Nanobody design against a nuclear transport factor 2 family protein

How can a binder cover oily side chains without stranding the charged groups between them? This site, on a nuclear transport factor 2 family protein from Micrococcales, poses that problem: its strands mix aromatic, aliphatic and charged residues, and its loops carry several acids. Every structure here, and every gain, loss or tie, is a computed estimate rather than a measurement.

Target sequence: MSRPFSDAERVLLQRLASAAPDAGLLLAQVALAEHDGWWFEGSQSFDIATPDHAPEYFAGRLLSDGRQIGPGCSVRVDGAKPDSDANYIGEIFLWLRDGRLTAMEYYWVTDEMPDSLPRLDQLVD

Starting nanobody: EVQLVESGGGLVQTGGSLRLSCTASGSSISFNTMGWYRQVPGTQYELVAGISIRGSIHYEDSVKGRFTISRDNAKNTLYLQMNSLKPEDTGMYYCAGGWSGSPDRSWGQGTQVTVSS

Backbone model:
Amino acid sequence: MSRPFSDAERVLLQRLASAAPDAGLLLAQVALAEHDGWWFEGSQSFDIATPDHAPEYFAGRLLSDGRQIGPGCSVRVDGAKPDSDANYIGEIFLWLRDGRLTAMEYYWVTDEMPDSLPRLDQLVD
Amino acid sequence: EVQLVESGGGLVQTGGSLRLSCTASGSSISFNTMGWYRQVPGTQYELVAGISIRGSIHYEDSVKGRFTISRDNAKNTLYLQMNSLKPEDTGMYYCAGGWSGSPDRSWGQGTQVTVSS
């Protein structure tokens, strides 16, 4: 069962969508979409349920399995500092299929999986 | 399921070069964030270089400017070009991917790099 995004989730999704060309289309999808479940216990990646009437978005690279790679950011410990071993965490980005958001993926390269979504000040375009 | 096989390791003198390869089967590397990791025995793994599904690249500070990660989607192969090698680059090198979609990463068996002085 899907649920409304929390305020923190919505702000994060809006920030990611704003990195895209034609950001208005993705922002309209975020306004209509809902959280459709974490990928697994403890995951900070989640599925997104986007209604069929949402505006479509076809920018981004299309993969051979039909998924589209949407906008994303690098995630750092401190987004104001340069990239380094001590400062780099990974990347967070949006997935689409058939022009609609389907997931947000947060991947990491650190030894420990992140236990929370990143703050906006950790994100770098 | 994805299977990863590393190759290209060996013994090389300081200042030398090696090119590591990681060939994937069971899934396309273009569907995953991929990385090269290294381990000195008895220590934790450290990321050497990563390339995201979006094409973003990150290097460990100590290898930046000397190592280059790349991929060839047609050959389903990830590469690590290692130039200006130093004895401190010695270790077992693994390629890995798939961690975002599962708590378990897919790892290769590793390939040994040994840099002599």

Numbering runs sequentially along each chain, not by an antibody scheme. Each candidate is compared with the parent sequence, the best design so far. Swaps are always in the nanobody.

1. Problem: R54, in CDR2, lies against target I69, G72, E91 and F93 and forms a salt bridge with E91. What does R54K do? Solution: The swap is predicted to impair binding. No reliable pose emerges, but the likely lesson is that charge alone cannot replace arginine's reach and flat guanidinium group.

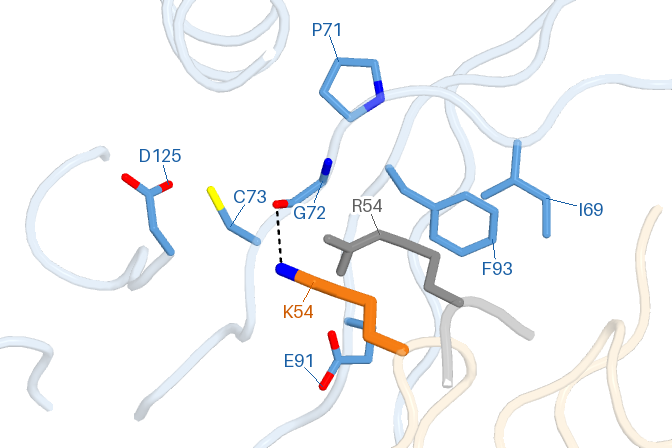
R54K near target I69, E91 and F93, with the old side chain gray, the new one orange and target residues blue. In every panel, a dashed line is a polar contact in that particular model; a bond that most other predictions lack is treated as absent in the text.

2. Problem: In CDR1, S30 grazes target L63 and F31 rests on target L63 and D65, while W99 in CDR3 leans on target W108. What follows from S30T, F31V and W99F together? Solution: Predicted binding is about unchanged, so the parent sequence stays. T30 gains a backbone hydrogen bond to target R61, V31 keeps only L63, and F99 has no lasting contact. Gains and losses may cancel.

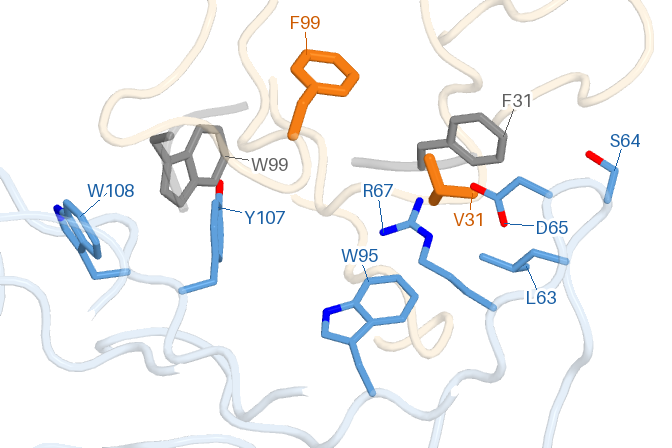
F31V and W99F with target L63, D65 and W108.

3. Problem: Y59 in CDR2 brushes target D85, W99 meets target W108, and G101 in CDR3 has no stable partner. How do Y59F, W99R and G101A fare? Solution: They are predicted to improve binding, and all three are carried forward. R99 still packs against W108, pairs with it backbone to backbone, and hydrogen-bonds to the target T110 backbone. F59 and A101 make only glancing contacts. The new bonds are a plausible cause, though this candidate cannot separate the swaps.

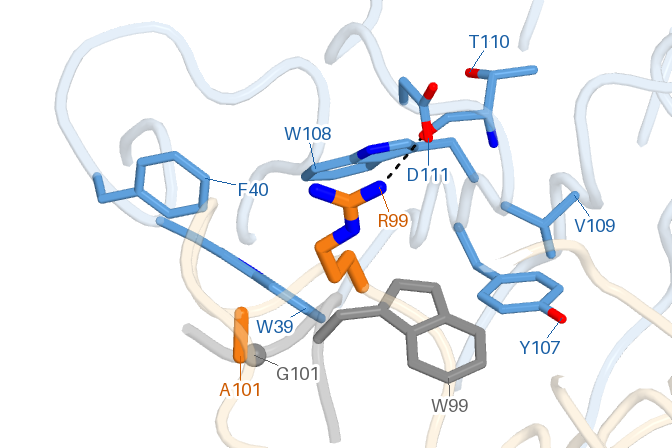
W99R and G101A with target W39, F40, W108 and T110.

4. Problem: T33, in CDR1, sits against target Y107. What is the effect of T33R? Solution: Arginine here is predicted to impair binding. The model finds no dependable pose, perhaps because the long side chain lacks room beside the ring.

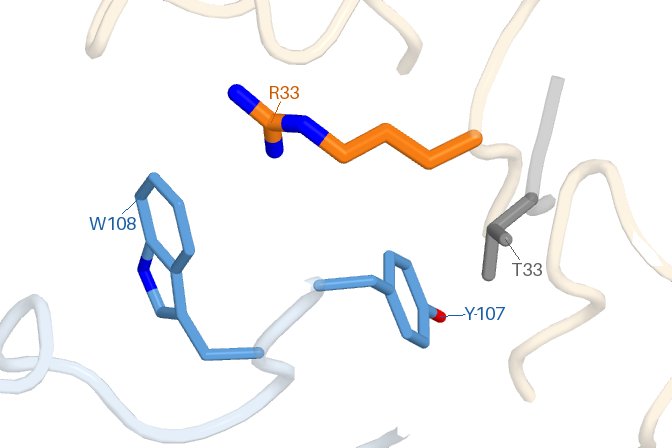
T33R beside target Y107 and W108.

5. Problem: G98, in CDR3, only skims target Y107 and W108. What happens with G98L? Solution: Leucine is predicted to improve binding and joins the parent sequence. It packs against target Y107 and V109, probably covering nonpolar surface that glycine, with no side chain, leaves open.

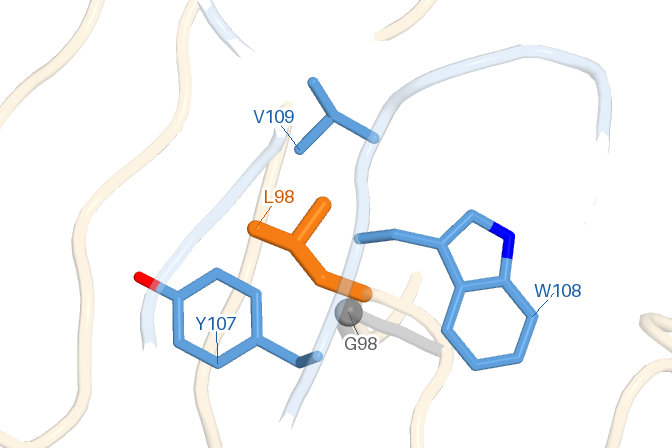
G98L with target Y107, W108 and V109.

6. Problem: S52, in CDR2, hydrogen-bonds to target E91 and touches target Y107. R99 now bonds to the target backbone at W108, T110 and D111, and S100 bonds to target E105 while touching Y107. What do S52I, R99L and S100T do? Solution: The set is predicted to impair binding severely, and yields no trustworthy pose. Replacing two hydrogen-bonding side chains with hydrocarbons may be responsible, but no single swap can be blamed.

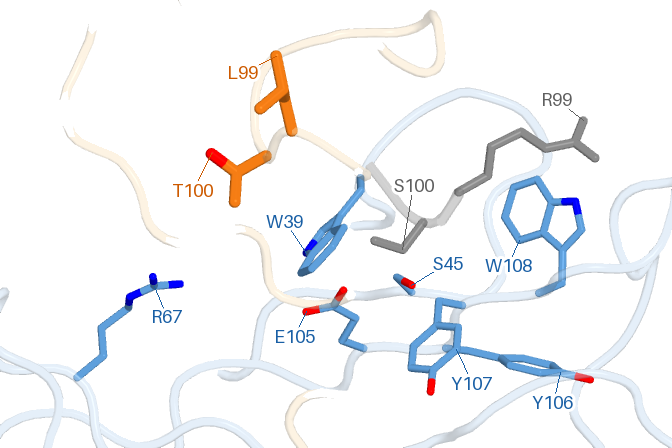
S100T and R99L, laid onto the parent's pose, near target E105, Y107 and W108.

7. Problem: F31 covers target L63 and D65, F59 grazes target D85, and S100 bonds to target E105. How does a candidate with F31Y, F59W and S100W compare? Solution: These swaps are predicted to impair binding greatly. Without a credible pose the cause is uncertain, though all three add bulk and W100 gives up the hydroxyl that meets E105.

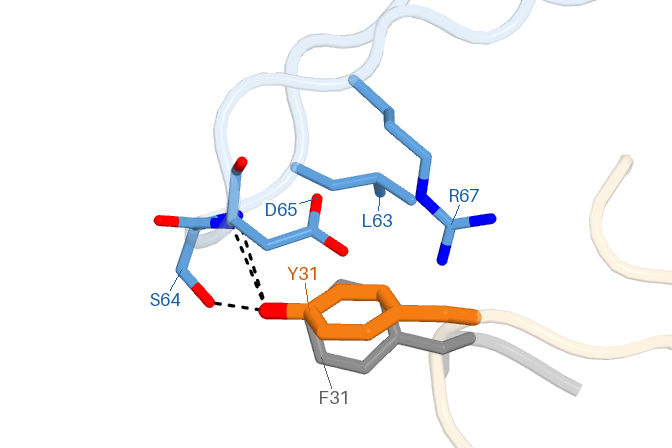
F31Y near target L63, S64, D65 and R67.

8. Problem: Besides its packing and its salt bridge with target E91, R54 now bonds to the target G72 backbone. What comes of R54H? Solution: Histidine is predicted to impair binding. It touches target I69 and F93 and bonds to the target G70 backbone, but the salt bridge disappears, as do the bonds from binder S52 and S56 to E91. A shorter, mostly neutral side chain seems to serve this acid poorly.

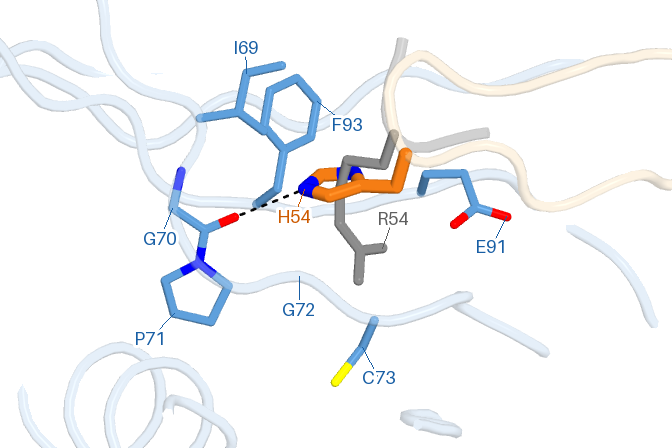
R54H with target I69, G70, E91 and F93.

9. Problem: T33 still rests on target Y107. What does T33S change? Solution: Losing one methyl group is predicted to improve binding greatly, and S33 is kept. Serine retains the Y107 contact, binder P103 now packs against target M113, and binder R71 no longer sits close to the like-charged target R61. The smaller residue may let the nanobody settle better, although the contacts hardly explain so large a gain.

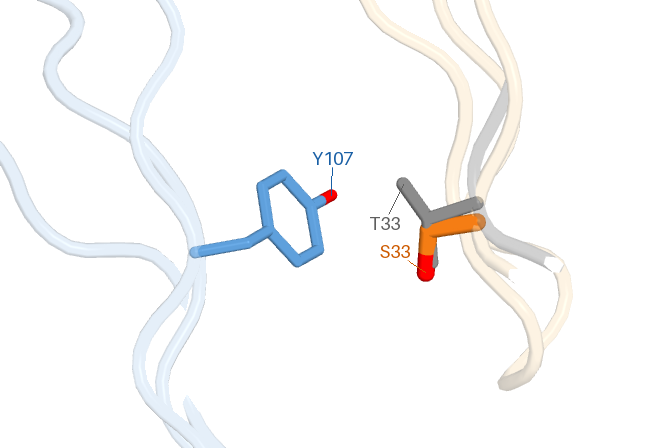
T33S beside target Y107.

10. Problem: R99 packs against target W108 and bonds to the target backbone there and at T110 and D111. What is the result of R99K? Solution: The swap is predicted to impair binding and is dropped. Lysine preserves both W108 interactions but loses T110 and D111, suggesting that arginine's several hydrogen-bond donors matter beyond its charge.

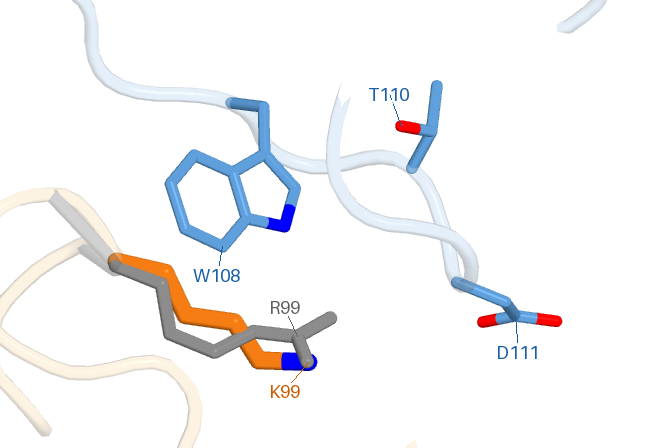
R99K with target W108, T110 and D111.

11. Problem: With R99 engaging that same target stretch, from W108 to D111, how does R99W fare? Solution: Restoring the starting residue is predicted to impair binding. Tryptophan merely brushes target E105 and Y107, and binder A101 leaves target W39. A new bond from binder R105 to the W108 backbone apparently fails to compensate. This single reversal supports a role for arginine in candidate 3's gain.

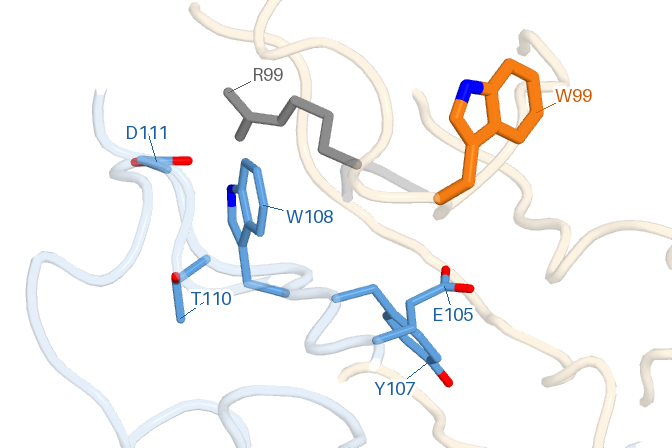
R99W with target E105, Y107, W108 and T110.

12. Problem: F31 lies on target L63 and D65. What does F31D do there? Solution: The swap is predicted to leave binding about the same and is not kept. Aspartate still touches L63 and forms a salt bridge with target R61, but the D65 contact goes and binder R71 is again near R61. These changes may offset one another.

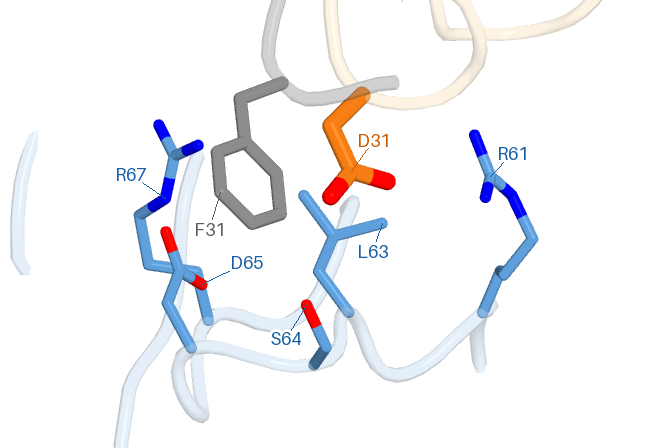
F31D with target R61, L63 and D65.

13. Problem: S33 touches target Y107, R54 pairs with target E91 and bonds to the target G70 and G72 backbones, and S102 in CDR3 skims target F40 and W108. What follows from S33Y, R54K and S102P? Solution: Together they are predicted to impair binding sharply. Y33 reaches target Y88, Y107 and V109, but K54 packs without the salt bridge or backbone bonds, P102 has no settled contact, and binder F31 loses its packing. Bulk at 33 and the lost arginine are both suspects.

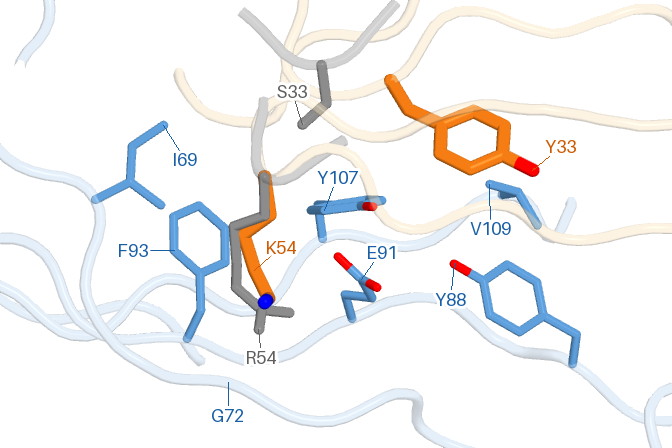
R54K and S33Y with target Y88, E91, F93 and Y107.

14. Problem: R99 retains its bonds to target W108, T110 and D111. What happens with R99F alone? Solution: Phenylalanine is predicted to impair binding by a wide margin. It holds no consistent contact, and binder L98 shifts from target V109 to W108. The ring cannot donate hydrogen bonds, which probably matters more here than in candidate 2, where there were no arginine bonds to lose.

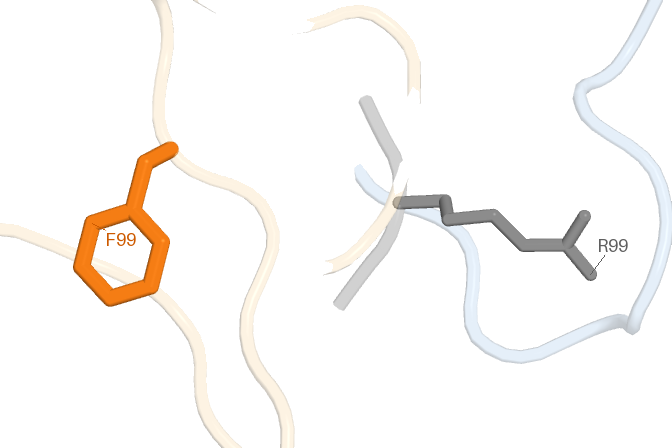
R99F, with the old binder laid onto the new pose.

15. Problem: F31 contacts target L63 and D65, and R99 holds target W108, T110 and D111. I53, in CDR2, packs against target I69, F93 and W95, with a backbone bond to target R61. How do F31D, I53V and R99F combine? Solution: This candidate is predicted to impair binding. V53 keeps isoleucine's contacts, D31 bonds to target S64 and R67 but sits near the like-charged D65, and F99 again finds no firm partner. Losing R99 is the likeliest cause; why the drop is smaller than with R99F alone is unclear.

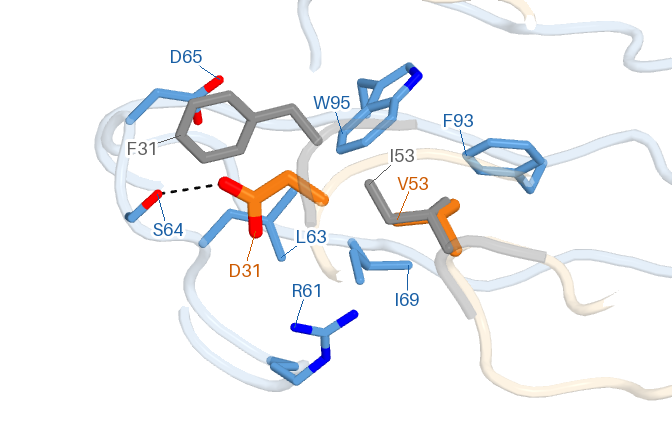
I53V and F31D with target L63, D65, F93 and W95.

The best design is candidate 9, which carries T33S, Y59F, G98L, W99R and G101A. It is predicted to bind far better than the start, with a confidently modelled interface.

Final nanobody: EVQLVESGGGLVQTGGSLRLSCTASGSSISFNSMGWYRQVPGTQYELVAGISIRGSIHFEDSVKGRFTISRDNAKNTLYLQMNSLKPEDTGMYYCAGLRSASPDRSWGQGTQVTVSS

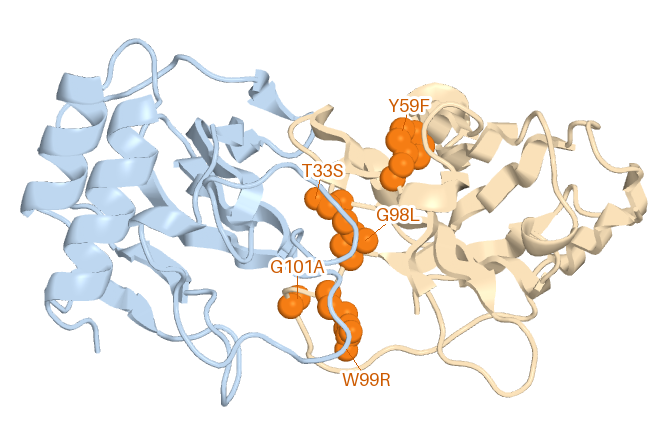
The final complex, with the target pale blue, the binder pale orange and side chains that differ from the start as orange spheres.

For this target, the predictions favor two binder arginines: R54 against target E91 and the G70 and G72 backbones, and R99 along the target backbone at W108, T110 and D111. They favor a small serine at 33 and a nonpolar leucine at 98, both against target Y107. The best design also keeps an aliphatic residue at 53 on target F93 and W95, and serines at 52, 56 and 100 bonded to target E91 or E105, though none of these is tested alone. Position 31 tolerates aspartate in place of phenylalanine. The predictions argue against long or bulky residues at 33, and against replacing either arginine, even with lysine.